# Designing a nanobody against UPF0235 protein RAS1_40680

The target is UPF0235 protein RAS1_40680, from Planctomycetota.

Target sequence: MTLDCLQLTESPAGVEFQIKVVPGASRDRVAGVLGTALKIAVSAPPEAGKANAAIIELLAARLAVRRKDVEIVSGHTQARKRIRVAGVSAVEVRQRLRQSDG

Starting nanobody, numbered sequentially like the target: QVQLVESGGGLVQAGASLRLSCAASGSIFSSAFIEMGWYRQAPGKQRELVAAINTRNGNTNYADSVKGRFTISRDRAKNMVYLQMNSLKPEDTAVYYCNFEEFDDDYDYTSWGQGTQVTVSS

Computed backbone of the complex, before any changes:
Amino acid sequence: MTLDCLQLTESPAGVEFQIKVVPGASRDRVAGVLGTALKIAVSAPPEAGKANAAIIELLAARLAVRRKDVEIVSGHTQARKRIRVAGVSAVEVRQRLRQSDG
Amino acid sequence: QVQLVESGGGLVQAGASLRLSCAASGSIFSSAFIEMGWYRQAPGKQRELVAAINTRNGNTNYADSVKGRFTISRDRAKNMVYLQMNSLKPEDTAVYYCNFEEFDDDYDYTSWGQGTQVTVSS
Repeated sequence: MTLDCLQLTESPAGVEFQIKVVPGASRDRVAGVLGTALKIAVSAPPEAGKANAAIIELLAARLAVRRKDVEIVSGHTQARKRIRVAGVSAVEVRQRLRQSDG
Repeated sequence: QVQLVESGGGLVQAGASLRLSCAASGSIFSSAFIEMGWYRQAPGKQRELVAAINTRNGNTNYADSVKGRFTISRDRAKNMVYLQMNSLKPEDTAVYYCNFEEFDDDYDYTSWGQGTQVTVSS
């Protein structure tokens, strides 16, 4: 997975980035980078609460953090969402996204 | 394929306004999610989102640093996307890129313009 354009912002609260959610997938997965955002495919519509829960679960597993460490900061009912992940650095996020692609 | 041509950049003083234009042409996969937007890249920095618009439902998204000053809009008849930039600051200095994205579960298409320089002097 090529992550060169993925924008990650570090702060004391963790790492923030944007995602773009695509519905209709057969399984939930991290599916690459679109613009500066991480593409996430899910089976539920991006406006549904089930989609948000699936996103949190997927990212927590992929980034090796607890579910409570993953927060949807904005865009709860939109395809473009802002995510914050506590307890990791931007370097760790990039590494963990690359390693699972592999 | 989608081709993007930007215009409207230039050198202005702080506090001024500029309007960027992006003309889109080419083939579009009509059943996919389509987003157009403006990104910028200053020297030594990563390219960052400035503003995006979902071309099907009109939803917009802005970087925190430009909210209230910049407005993205679309002219569907002309296949144009605009960025109205008001109250410009020296930190807005960057190359601004138009972006087109068309995607669904198994399909990605991304196109970038060549960029237009915006320079805001203090």

Every structure and binding outcome here is computed, and none is measured.

## Step 1

Q: Is E101S/Y107F/T110R predicted to make the nanobody stickier to the target?

A: No, less sticky, and no reliable binding pose emerges. In the starting CDR3 loop, E101 forms a salt bridge with target K20, lies against L34 and hydrogen-bonds to the G35 backbone, while Y107 and T110 only graze the target. Serine gives up E101's charge and reach, a plausible cause, although three simultaneous replacements leave that open.

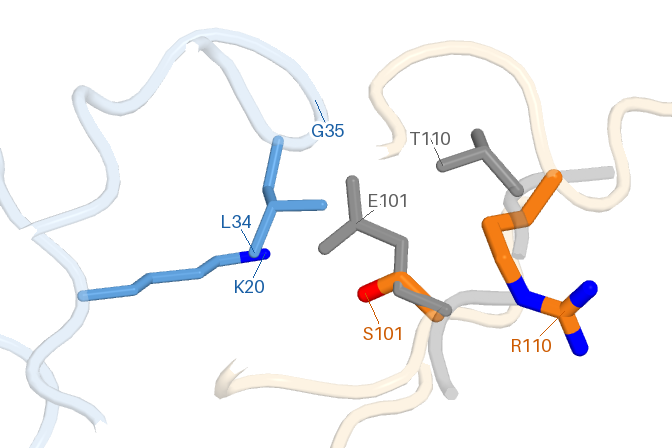
E101S and T110R overlaid on the earlier design near target K20, L34 and G35, with old side chains gray, new ones orange and target residues blue. Here and below, any dashes link polar atoms that lie close in one sampled model; the text follows the consensus of the predictions, so the two can differ.

## Step 2

Q: In which direction does A52D/F103M/T110L push predicted binding?

A: Downward, with no dependable pose. In the starting design, CDR2's A52 brushes target R80, F103 rests on target K20, V22 and L34, and T110 skims L34. Aspartate might seem a natural partner for R80, but the combination loses ground, and the contacts do not reveal which replacement is responsible.

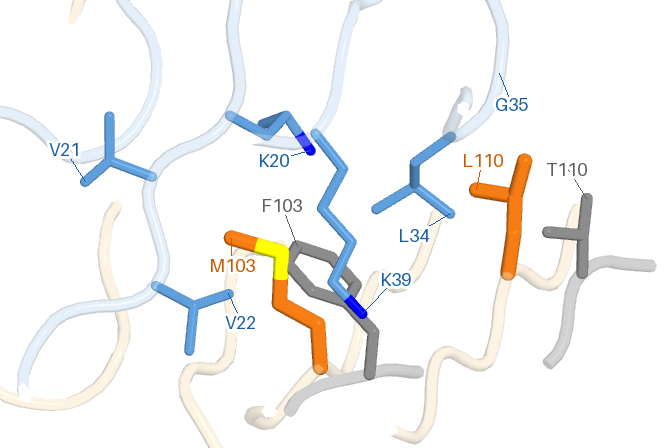
F103M and T110L with target K20, V21, V22, L34, G35 and K39.

## Step 3

Q: Does T110V leave predicted binding better or worse than the starting design's?

A: Better. Valine keeps threonine's branched shape but swaps its hydroxyl for a methyl group, and a glancing touch on target L34 becomes real packing. A nonpolar neighbor probably suits that leucine. Binder F33, in CDR1, also gains contact with target P23. T110V is carried forward.

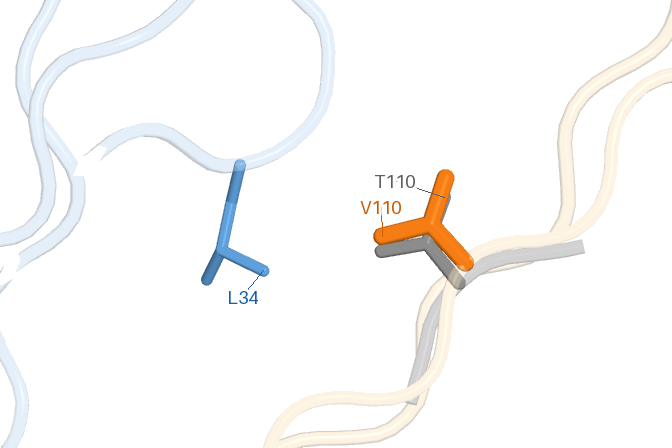
T110V beside target L34.

## Step 4

Q: Is F33W/F103V/D104N expected to make the binder stickier?

A: No, less sticky. The smaller V103 keeps target L34 but lets go of K20 and V22, which W33 now covers in place of F33's contact with P23. N104 preserves the backbone hydrogen bond to target K39. In the framework, binder Y39 gains packing on target G35, while L49 loses a backbone hydrogen bond to target Q7. Thinner packing at 103 may matter, but it is not tested alone.

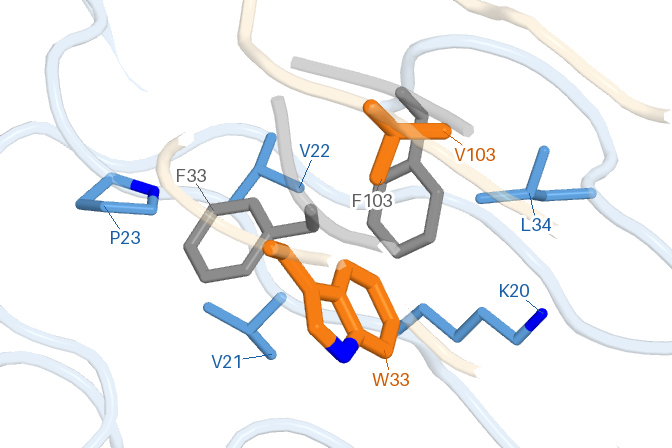
F33W and F103V with target K20, V21, V22, P23 and L34.

## Step 5

Q: Which way does E35P move predicted binding?

A: Sharply downward, leaving no credible pose. E35, in the binder's CDR1, forms salt bridges with both K20 and R80, two basic residues on the target's strands. Proline can make neither bridge, and its ring may also strain the binder's backbone.

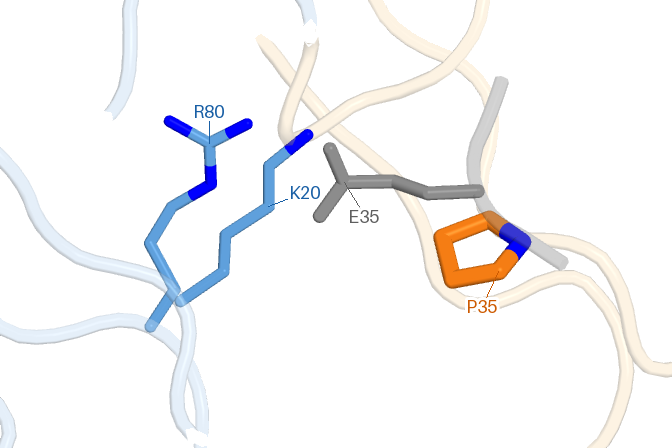
E35P overlaid on the earlier design, with target K20 and R80.

## Step 6

Q: With E35Y, is modelled binding better or worse than for the best design so far?

A: Far worse, again without a reliable pose. Tyrosine allows an ordinary backbone and offers a hydrogen-bonding hydroxyl, but it is bulky and neutral. Two such different replacements share the loss of negative charge, which suggests that the bridges to target K20 and R80 are what count.

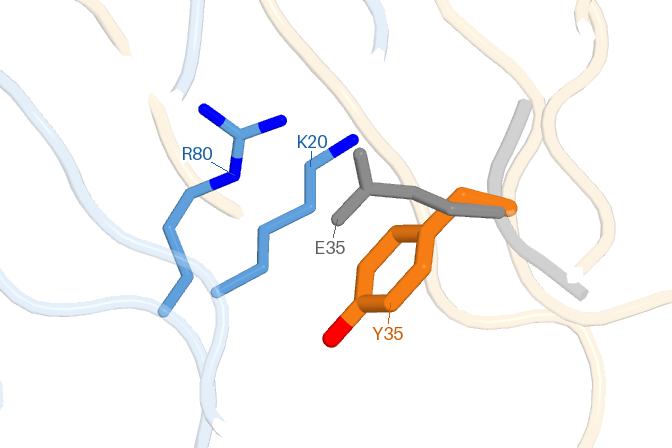
E35Y overlaid on the earlier design, with target K20 and R80.

## Step 7

Q: Does N61W make the nanobody stickier in the prediction?

A: No, far less sticky, and no trustworthy pose remains. N61, in the binder's CDR2, lies against target R80. Tryptophan can stack well on arginine, but here its double ring may be too large for the space an asparagine fills.

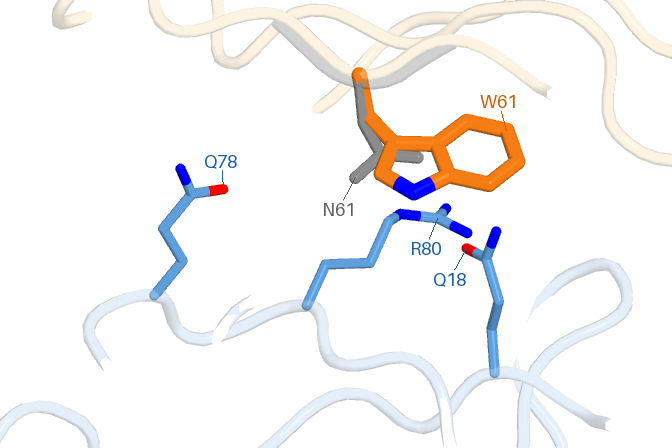
N61W overlaid on the earlier design, with target Q18, Q78 and R80.

## Step 8

Q: In which direction does N59A push computed binding?

A: Upward. N59, in CDR2, has no lasting contact with the target, whereas alanine settles against Q78 in a target loop. Binder N57 also gains a hydrogen bond to Q78, and framework Q46 gains one to the backbone of target D4. A smaller side chain may let CDR2 sit more comfortably. N59A is kept alongside T110V.

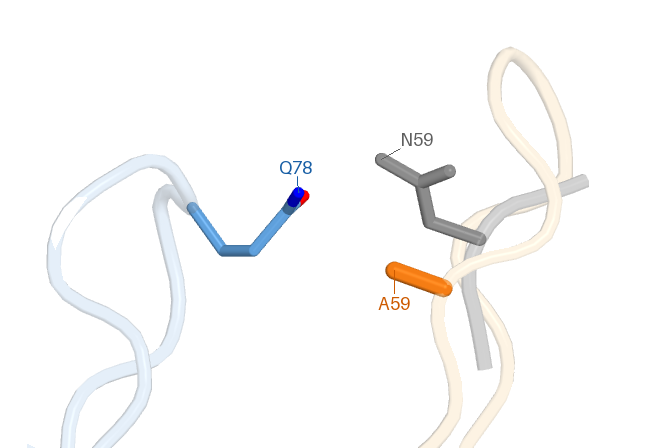
N59A beside target Q78.

## Step 9

Q: Does Y107F leave predicted binding better or worse than that of the best design so far?

A: Neither; it looks about equal. Both rings only brush target K39, so the tyrosine hydroxyl seems to contribute little. Neighboring binder D108 loses its packing on K39 at no evident cost. This also makes Y107F an unlikely cause of the drop in step 1. Y107 stays.

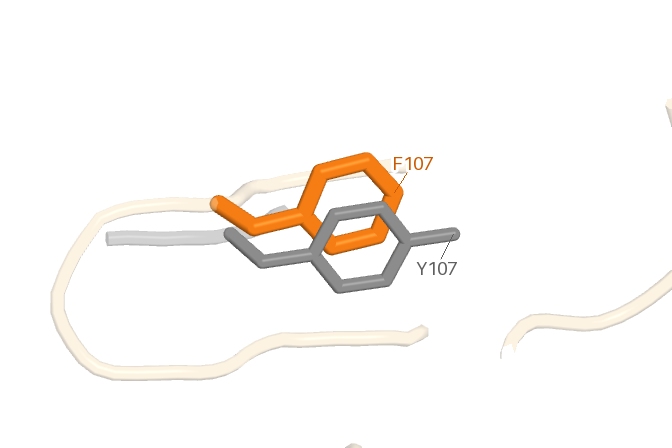
Y107F, with no target residue close enough to be drawn.

## Step 10

Q: Is A52Y predicted to make the binder stickier?

A: No, much less sticky, with no convincing pose. Binder A52 makes only light contact with target R80, but that need not mean there is room to spare. A tyrosine could crowd R80 or the binder residues around it, including its salt-bridge partner E35.

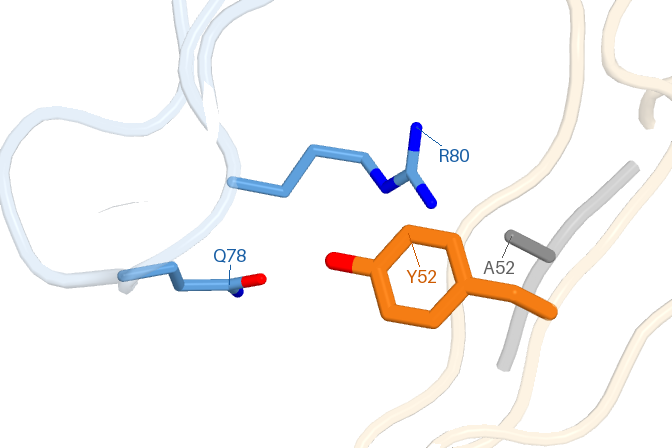
A52Y with target Q78 and R80.

## Step 11

Q: Where does F33M/E101Y/D105Y send predicted binding?

A: Steeply downward, and no reliable pose is found. Binder F33 by now rests on target V22, P23 and A79. D105, in CDR3, packs on target A25, hydrogen-bonds to S26, forms a salt bridge with R29, and uses its backbone to bond to R29 and K39. The two tyrosines remove both that salt bridge and E101's bridge to target K20. Losing two acids against a basic surface is a likely cause, though their shares cannot be separated.

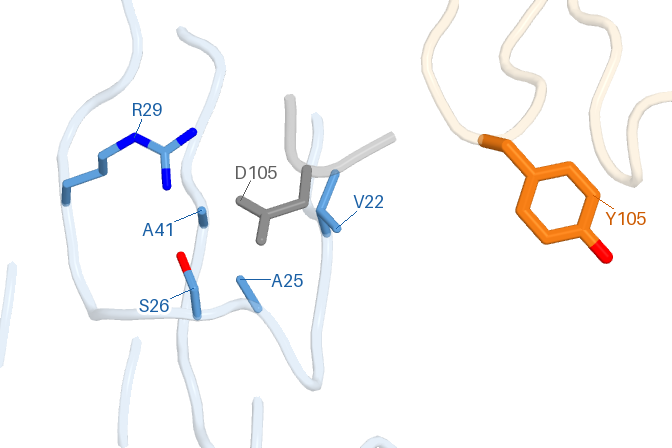
D105Y overlaid on the earlier design, with target V22, A25, S26, R29 and A41.

## Step 12

Q: Is E101Q expected to bind better or worse than the best design so far?

A: Far worse, with no dependable pose. Glutamine has nearly the shape of glutamate and could in principle still touch target L34 and hydrogen-bond to G35, but it cannot form a salt bridge with K20. This single replacement points to the charge itself, and fits the losses in the combinations containing serine or tyrosine here.

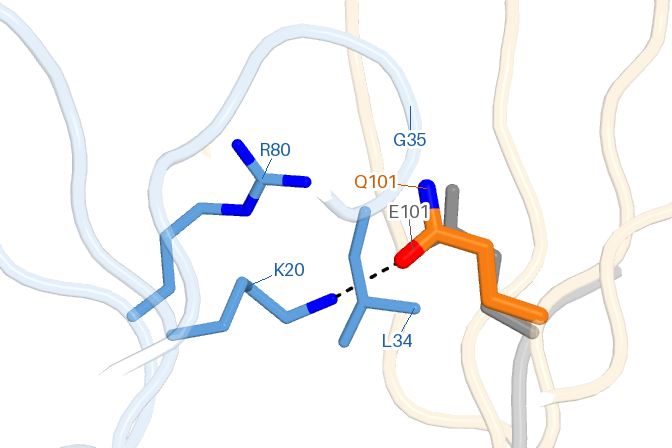
E101Q with target K20, L34, G35 and R80.

## Step 13

Q: Does F33R/F103M/D104H make the binder stickier in the model?

A: Yes, stickier. M103 keeps phenylalanine's contacts with target K20, V22 and L34 and adds V21 and K39, perhaps because a flexible chain follows the strands more closely than a rigid ring. R33 merely grazes V22, giving up F33's packing. H104 retains the hydrogen bond to target K39, which uses the binder's backbone and needs no particular side chain.

Methionine's wider contact is an attractive explanation, but none of the three is isolated, and F103M also appears in the weaker combination of step 2. All three are carried forward.

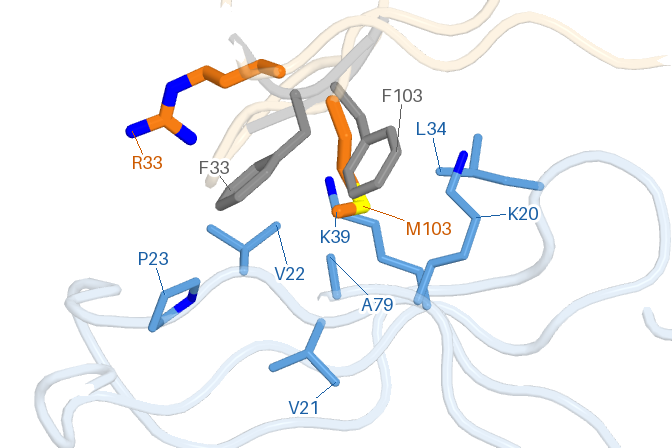
F103M and F33R with target K20, V21, V22, P23, L34, K39 and A79.

## Step 14

Q: In which direction does E35Q/D105K/Y107N push predicted binding?

A: Far downward, leaving no credible pose. Q35 removes the charge that pairs with target K20 and R80, while K105 puts a positive charge where an acid pairs with target R29. N107 replaces a ring that only skims target K39. The two charge changes are the likelier causes, although they are tested together.

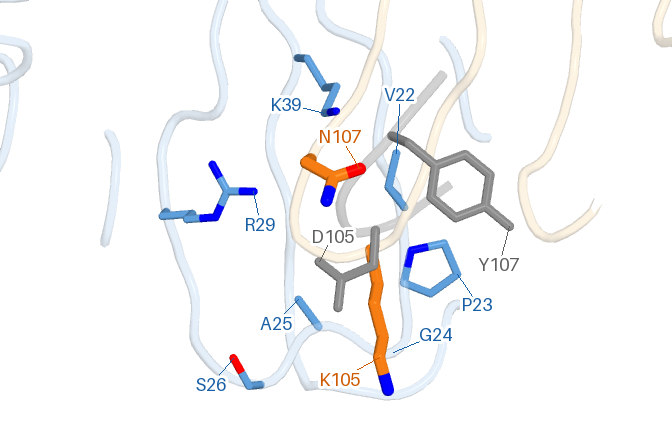
D105K and Y107N with target V22, P23, G24, A25, S26, R29 and K39.

## Step 15

Q: Does N57L/N61Y/E101F leave modelled binding better or worse than that of the best design so far?

A: Far worse, and the nanobody docks differently. Binder Y61 lies on target G49 and H76 instead of R80, and F101 lies on S74, away from K20, L34 and G35. L57 has no stable contact, where N57 lightly touches target Q78. These new contacts belong to a different pose, so they do not extend the original interface. Earlier losses at 61 and 101 make both replacements suspects.

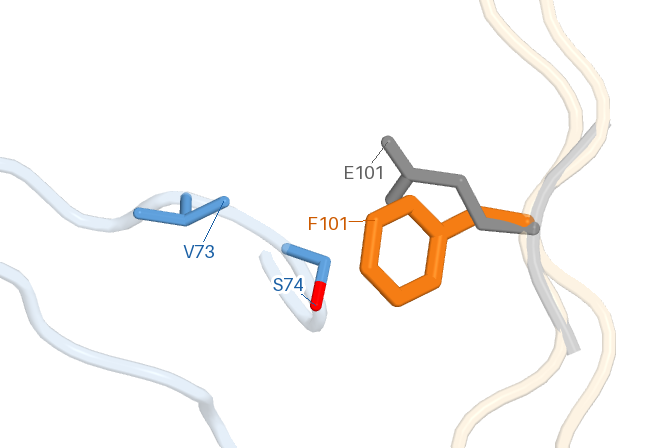
E101F in the superimposed binders, with target V73 and S74.

## Step 16

Q: Is A59G predicted to make the nanobody stickier?

A: No, about equally sticky, although glycine gives up alanine's packing on target Q78. The gain in step 8 therefore probably owes more to removing asparagine than to that contact. A59 stays.

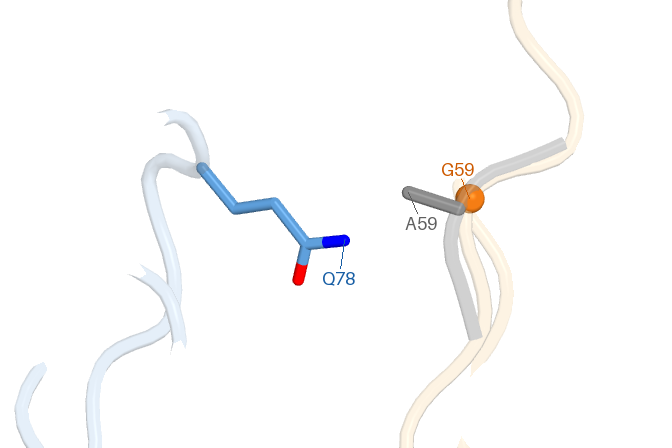
A59G beside target Q78.

## The best design and what the target wants

The best design overall comes from step 13 and carries F33R/N59A/F103M/D104H/T110V. It is predicted to bind far better than the starting nanobody, with a confidently modelled interface.

Final sequence: QVQLVESGGGLVQAGASLRLSCAASGSIFSSARIEMGWYRQAPGKQRELVAAINTRNGATNYADSVKGRFTISRDRAKNMVYLQMNSLKPEDTAVYYCNFEEMHDDYDYVSWGQGTQVTVSS

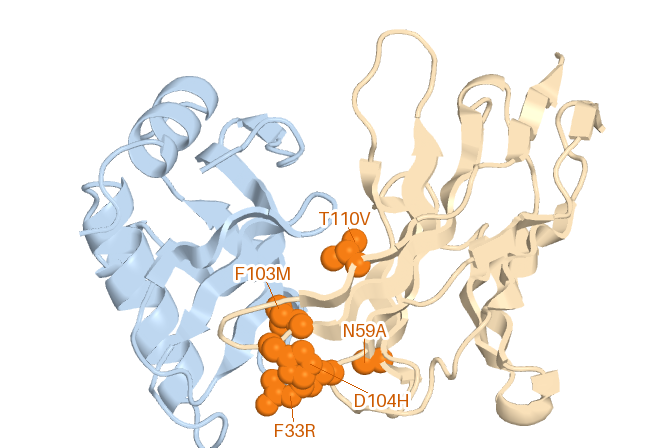
The final complex, with the target pale blue, the binder pale orange and side chains that differ from the start as orange spheres.

Above all, the predictions favor acids facing the target's basic residues. Binder E35 pairs with target K20 and R80, and E101 with K20; single replacements at either position cost heavily. D105 pairs with target R29 and also looks worth keeping, though it is changed only in combinations. Further salt bridges, never probed by replacement, join binder D106 to target R29, D108 to K39 and D64 to R82.

Among these charges, the predictions favor well-fitted nonpolar side chains: valine at binder 110, near target L34, and, less certainly, methionine at 103, across K20, V21, V22, L34 and K39. A small residue, alanine or glycine, suits binder 59 beside target Q78. Position 104 bonds through its backbone, 107 accepts tyrosine or phenylalanine, and the best design does without an aromatic ring at 33.

The predictions argue against removing the negative charge at binder 35, 101 or 105, even with a similarly shaped glutamine at 101, and against large rings at 52 or 61, beside target R80.